# Minibinder edits against Type II secretion system protein E

The target was Type II secretion system protein E from the Terrabacteria group.

Target sequence: MVMMAGMELPLKAIREQVASSIELIIHQERLKDGTRKVVKVSEVQGMEGDTIVMQDLFVFHYAGIQNGIVKGNLKATGLRPQFLSKLTANGIEIPESVFEK

Starting binder: SDDDVTNLAAAVALTAILAAALGSKKAKKNAKKLTKGFKKLFKKLEKNQQEDENGNTSITVPIDAILDVLKNVLKDS

Co-folded model of the target and the binder:
Amino acid sequence: MVMMAGMELPLKAIREQVASSIELIIHQERLKDGTRKVVKVSEVQGMEGDTIVMQDLFVFHYAGIQNGIVKGNLKATGLRPQFLSKLTANGIEIPESVFEK
Amino acid sequence: SDDDVTNLAAAVALTAILAAALGSKKAKKNAKKLTKGFKKLFKKLEKNQQEDENGNTSITVPIDAILDVLKNVLKDS
């Protein structure tokens, strides 16, 4: 019980920090050609119960294999990130067209 | 090592996504600085990486940490 209470205290603080801050999750895979590529970039939207709710901003689109090398690019999903307002508030402007399909 | 490749790939991808703000000869110069800065950031966050049973990895990075790298690099340009 005491050990569980100590673990629960950090977990609750961690949950509140995730819910109060914007985070990105960068997902990578080792592809068939042996390379490691970023295949998804997601933005944390918040919490729904104990589940972290995320929005996919970029997804890797495979374009085939050329000479044994996987080809493709990260492409925008068309969803607008929440973090744009935070960048603007800090004097950094990124055109919204970066996130359009 | 495999961790260095993972951190570099993440840094390159994040730099490419954010490069729209960097639009000229400065973009090339700032892109290298951004990639270096993000690679260092991801190395500091390495203990927050998660790996699944298939060797796929994910890393969670706070936007505030990304802003710090951006401000440091862009402040000098």
């Amino acid at each position: 019980m005491v050990m569980m209470a100590g673990m629960e205290l950090p977990l609750k603080a961690i949950r509140e920090q995730v819910a109060s801050s914007i985070e990105l999750i960068i997902h990578q895979e080792r592809l068939k050609d042996g390379t490691r590529k970023v295949v998804k970039v997601s933005e944390v939207q918040g919490m729904e119960g104990d589940t972290i709710v995320m929005q996919d901003l970029f997804v890797f689109h495979y374009a085939g294999i050329q000479n044994g090398i996987v080809k493709g690019n990260l492409k925008a999903t068309g969803l607008r990130p929440q973090f744009l307002s935070k960048l603007t508030a800090n004097g950094i402007e990124i055109p919204e067209s970066v996130f359009e399909k | 090592s495999d961790d260095d490749v993972t951190n570099l790939a993440a840094a390159v991808a994040l730099t490419a996504i954010l490069a729209a703000a960097l639009g000229s000869k400065k973009a090339k110069k700032n892109a290298k600085k951004l990639t270096k800065g993000f690679k260092k950031l991801f190395k500091k966050l390495e203990k927050n990486q998660q790996e699944d049973e298939n060797g796929n990895t994910s890393i969670t990075v706070p936007i505030d940490a990304i802003l710090d790298v951006l401000k440091n690099v862009l402040k000098d340009s």

All structures and outcomes here were computed from models of the binding interface, and none was measured.

## The first helix and the binding strand

Upon changing alanine 9 to arginine, isoleucine 59 to phenylalanine and isoleucine 63 to leucine, the complex was predicted to form far less readily. The binder's Arg9 put a positive charge near the target's Lys37, and Leu63 traded the target's Leu24 for Lys86. Phe59 added contact with the target's Ile26, but binder Thr6 lost its backbone hydrogen bond to target Gln28. Charge repulsion and poorer hydrophobic fit were both plausible causes.

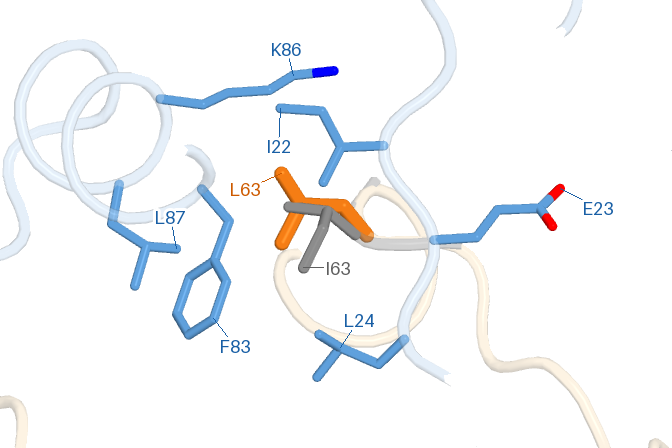
Isoleucine 63 to leucine near target Ile22, Leu24, Phe83 and Lys86, with the old side chain gray, the new one orange and the target blue. These views use one predicted model apiece and draw its polar contacts as dashes; the description keeps to bonds found in a majority of the models.

The serine 58 to threonine mutant was predicted to bind about as well as the baseline, still the starting design. Threonine kept the contact with the target's His27 and also reached its Ile25, for no evident gain.

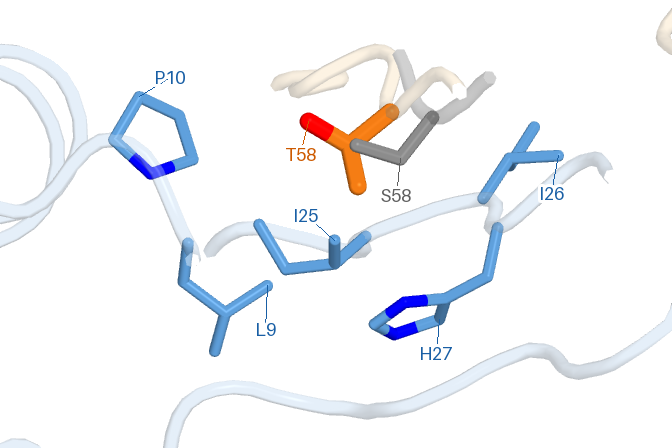
Serine 58 to threonine beside target Ile25 and His27.

The mutant combining alanine 13 to tyrosine, aspartate 64 to asparagine and lysine 71 to alanine showed greatly reduced predicted binding. The binder shifted, and its bulky Tyr13 met the target's Leu74 instead of Val38. The salt bridge from position 64 to target Lys86 disappeared, as did the hydrogen bond from position 71 to target Asn90. New polar contacts with the target's Arg36 and Gln28 apparently could not compensate.

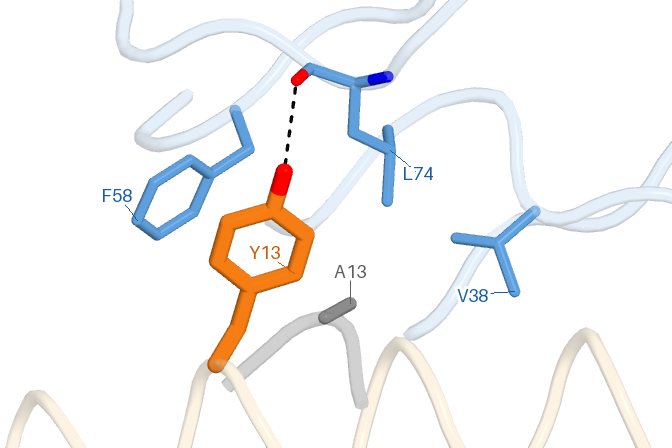
Alanine 13 to tyrosine among target Val38, Phe58 and Leu74.

Changing asparagine 54 to aspartate was not expected to alter affinity. Neither side chain at this binder loop position made lasting contact with the target, so the added charge presumably had little to act on.

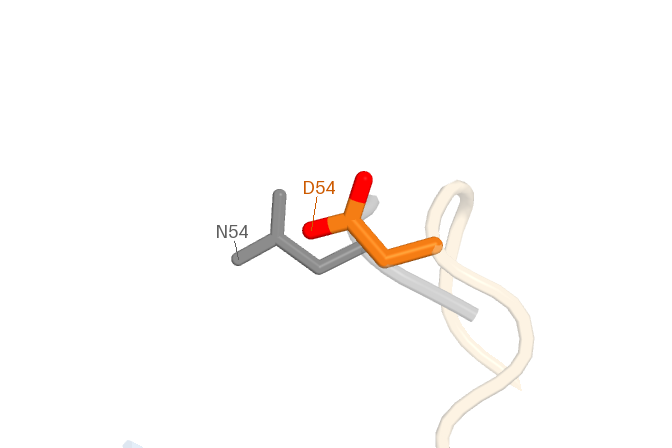
Asparagine 54 to aspartate, with no target residue near enough to draw.

## Around the target's Gln28 and Arg36

Upon changing threonine 6 to isoleucine, the modelled complex formed more readily, and this mutant became the baseline. This first-helix position gave up a hydrogen bond to the target's Arg36 but still lay against it and kept the backbone hydrogen bond to target Gln28. Arginine has a long aliphatic stem, which may have suited a larger hydrophobic neighbor better than a hydroxyl.

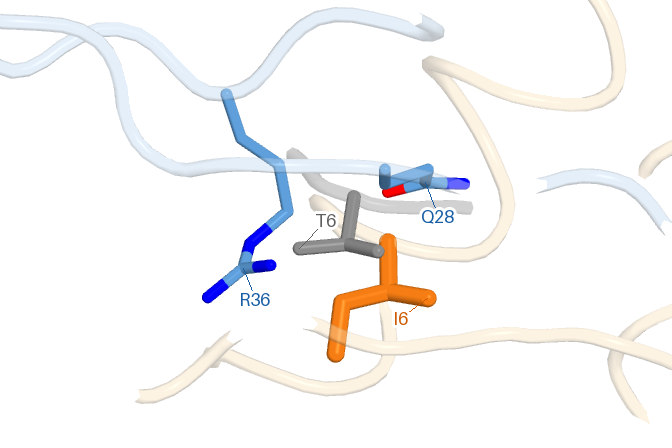
Threonine 6 to isoleucine beside target Gln28 and Arg36.

The mutant with alanine 9 to glutamate, alanine 10 to leucine and asparagine 54 to serine was predicted to bind worse. Binder Glu9 touched the target's Arg36 without forming a salt bridge, Leu10 reached target Gln28 as well as Ile26, and Ser54 stayed clear. Although the binder's strand gained hydrogen bonds, its Ile6 lost the one to Gln28, so the larger side chains may have nudged the helix.

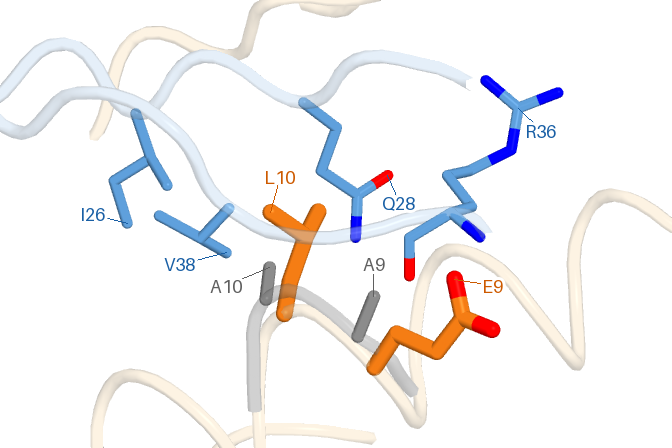
Alanine 10 to leucine and alanine 9 to glutamate near target Ile26, Gln28, Arg36 and Val38.

The asparagine 56 to threonine mutant showed reduced binding in the prediction. This strand residue stayed against the target's Glu29 and added a hydrogen bond to it, while binder Ile6 gained contact with target Gln28. Those gains did not explain the decline.

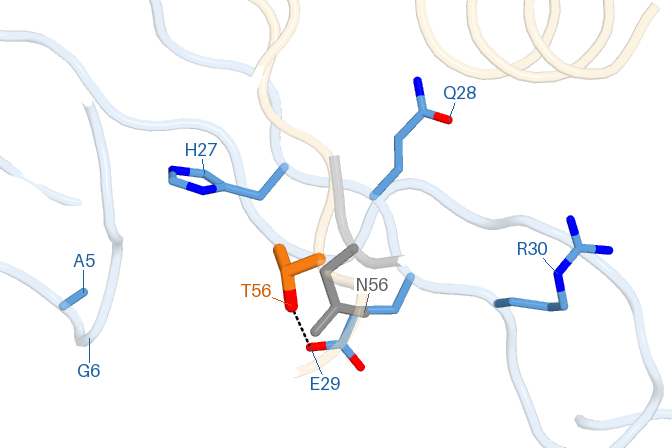
Asparagine 56 to threonine near target His27, Gln28, Glu29 and Arg30.

## The hydrophobic face and the strand edge

Incorporating isoleucine 17 to valine, proline 62 to leucine and leucine 67 to isoleucine was expected to reduce affinity sharply. The mutant could not be placed reliably on the target, leaving its contacts unknown. In the baseline, binder Ile17 had rested on target Phe58, Leu67 had met target Lys86, Leu87 and Asn90, and Pro62 had only grazed the surface. Reshaping those helix contacts or losing proline's rigidity could have been responsible.

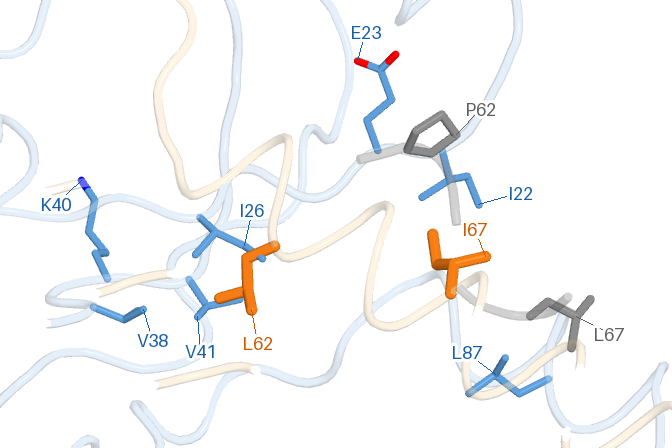
Leucine 67 to isoleucine and proline 62 to leucine, overlaid on the baseline pose, near target Ile22, Glu23 and Leu87.

Upon changing isoleucine 59 to leucine, the complex was predicted to form less readily. The backbone pairing with the target's Ile26 survived, so contacts offered no explanation. Beta-branched residues generally favor strands, and isoleucine may have held this one in shape better.

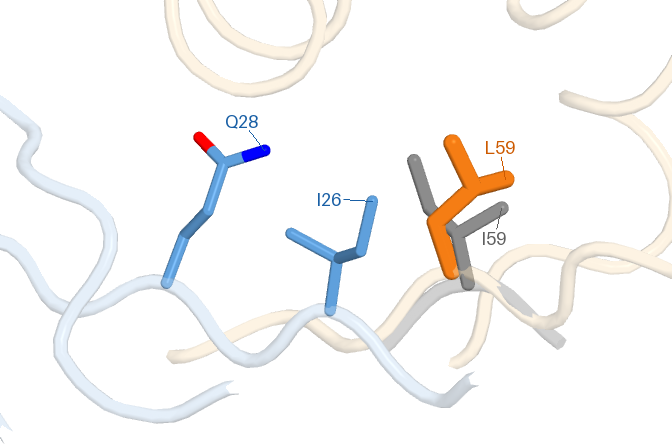
Isoleucine 59 to leucine beside target Ile26 and Gln28.

## The start of the first helix

The alanine 9 to valine mutant was expected to bind about equally well. Alanine had only brushed the target, whereas valine settled against its Gln28, Arg36 and Lys37. The position apparently had room for a small neutral side chain without rewarding it.

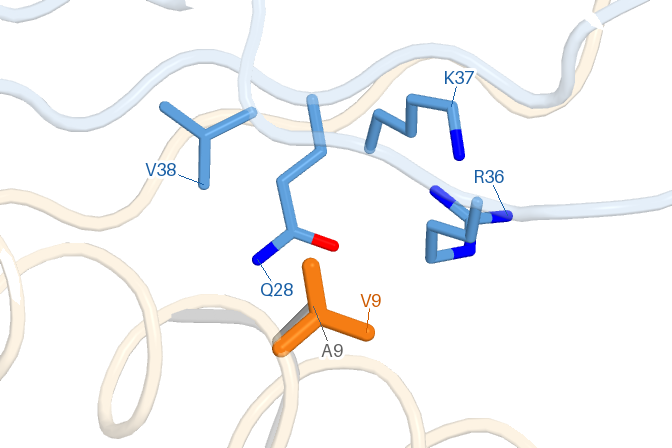
Alanine 9 to valine near target Gln28, Arg36, Lys37 and Val38.

The aspartate 2 to tyrosine mutant showed weaker predicted binding. Aspartate had skimmed the target's Arg30, while tyrosine hydrogen bonded to target Arg36. The new bond did not account for the result, though removing a negative charge near two arginines might have.

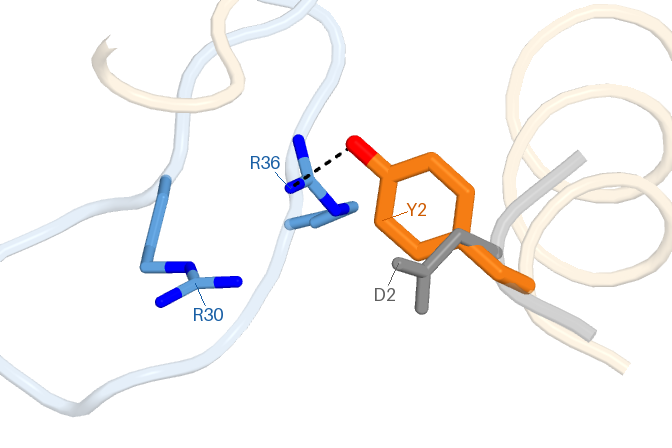
Aspartate 2 to tyrosine near target Arg30 and Arg36.

## The paired strand and its neighbors

Incorporating isoleucine 17 to leucine, threonine 57 to valine and threonine 60 to valine was expected to boost affinity, and this mutant became the baseline. Binder Leu17 reached the target's Leu74 as well as Phe58. Val57 lost a hydrogen bond to target Arg36 but stayed paired with Gln28, and Val60 remained against target Glu23.

The binder's Val5 also met target Arg36, its Ser58 hydrogen bonded to His27, and its Val61 touched Ile26, while its Asn56 left Glu29. Broader hydrophobic contact with a still beta-branched strand was a plausible reason, but no edit was tested alone.

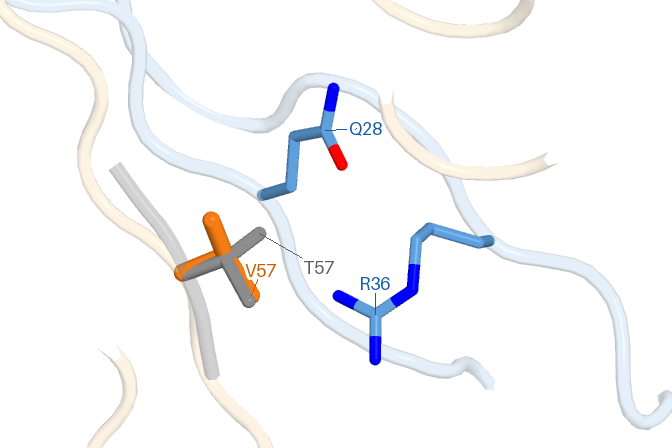
Threonine 57 to valine beside target Gln28 and Arg36.

Upon changing isoleucine 59 to leucine in this new baseline, the modelled complex again formed less readily. The backbone bond to the target's Ile26 persisted, so the repeat pointed once more to side-chain shape or strand preference.

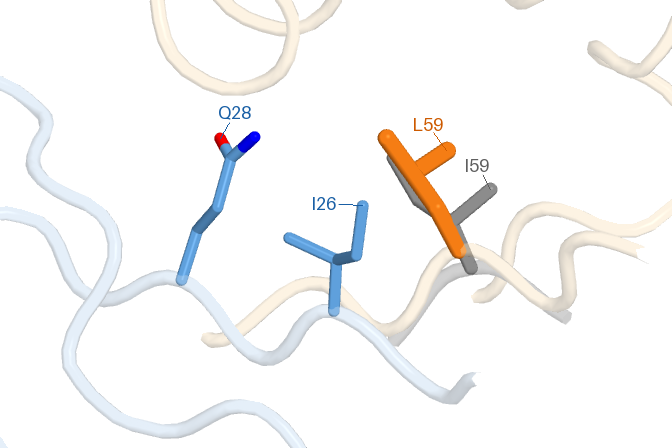
Isoleucine 59 to leucine, with target Ile26 and Gln28.

The mutant with glycine 37 to lysine, glutamine 50 to threonine and isoleucine 59 to leucine was predicted to bind worse. The binder's Lys37 stayed away from the target, and Leu59 kept its backbone pairing. Binder Thr50 newly hydrogen bonded to the backbone of target Glu8 and touched Pro10, with other binder residues gaining contacts nearby. Since Leu59 alone had been unfavorable, it may have been enough to explain this result.

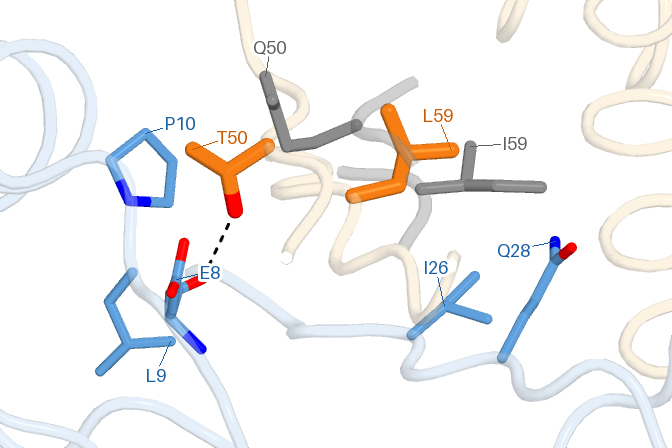
Isoleucine 59 to leucine and glutamine 50 to threonine, with target Glu8, Pro10, Ile26 and Gln28.

## The third helix and the ends of the strand

The mutant carrying isoleucine 59 to tyrosine, isoleucine 63 to alanine and lysine 71 to serine showed much weaker predicted binding. Tyr59 kept its backbone pairing, but Ala63 no longer reached the target's Leu24 or Phe83. Binder Ser71 and Leu67 both lost touch with target Asn90. The shorter side chains probably loosened the third helix's hold, although Tyr59 could also have contributed.

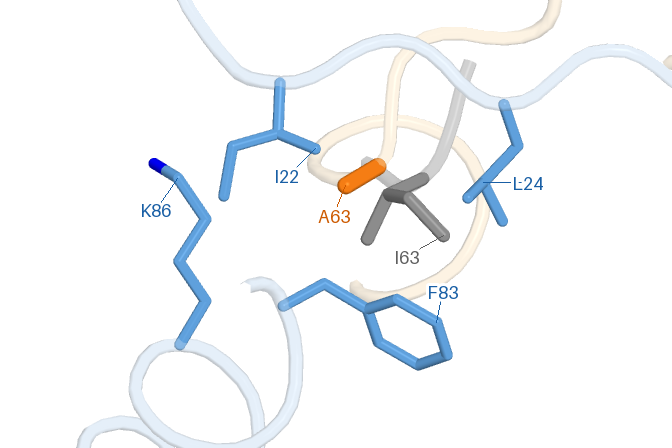
Isoleucine 63 to alanine among target Ile22, Leu24, Phe83 and Lys86.

Changing glycine 55 to lysine was expected to reduce affinity. The backbone hydrogen bond to the target's Arg36 remained, and binder Asn56 regained contact with target Glu29, so no lost contact explained it. Lysine may have strained a backbone suited to glycine, or been repelled by the arginine.

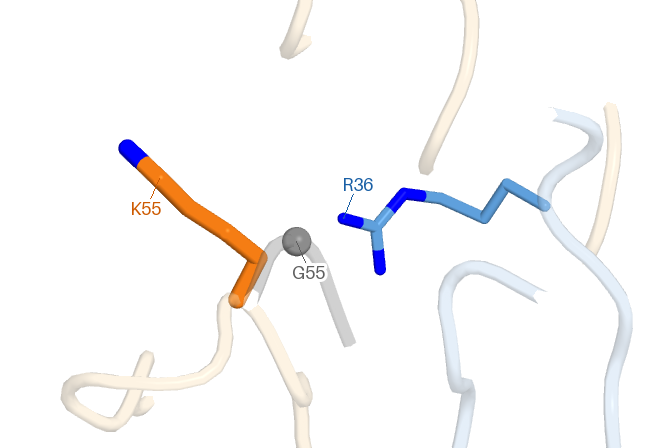
Glycine 55 to lysine beside target Arg36.

## The overall interface

The best design carried threonine 6 to isoleucine, isoleucine 17 to leucine, threonine 57 to valine and threonine 60 to valine. It was predicted to bind far better than the start, with a confidently modelled interface.

Final binder: SDDDVINLAAAVALTALLAAALGSKKAKKNAKKLTKGFKKLFKKLEKNQQEDENGNVSIVVPIDAILDVLKNVLKDS

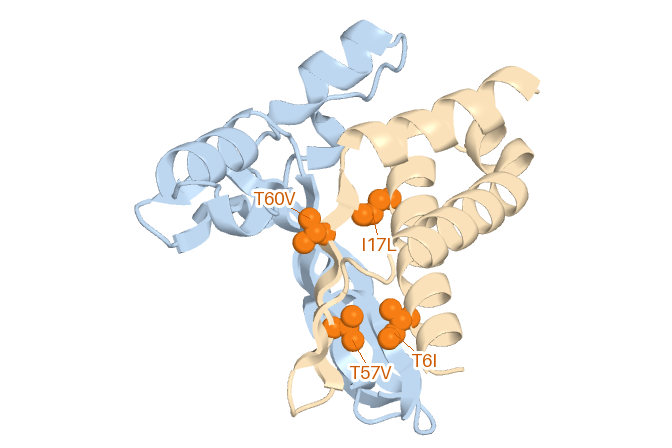
The whole final complex, with the target pale blue, the binder pale orange and the changed side chains as orange spheres.

The predictions favored a binder strand whose Val57, Ile59 and Val61 paired by backbone with the target's Gln28, Ile26 and Leu24. Beta-branched hydrophobic residues suited this strand, especially isoleucine at 59, with glycine preferred at 55.

On the first helix, they favored hydrophobic Ile6 against target Arg36 and a small neutral residue at 9. The best design also kept Ala13 over target Val38 and placed Leu17 across target Phe58 and Leu74.

On the third helix, the favored arrangement put binder Ile63 against target Ile22, Leu24 and Phe83, and Leu67 against target Leu87. Binder Asp64 supplied a negative charge for target Lys86, and Lys71 a long hydrogen bond donor for target Asn90. These positions were only changed in combinations, so their separate importance remained uncertain.

The predictions argued against leucine at binder position 59, lysine at 55, threonine at 56 and tyrosine at 2. Less certainly, they disfavored charge at 9, bulk at 10 or 13, and shortening 63 or 71. An extra hydrogen bond or contact was not by itself a reliable sign of better predicted binding.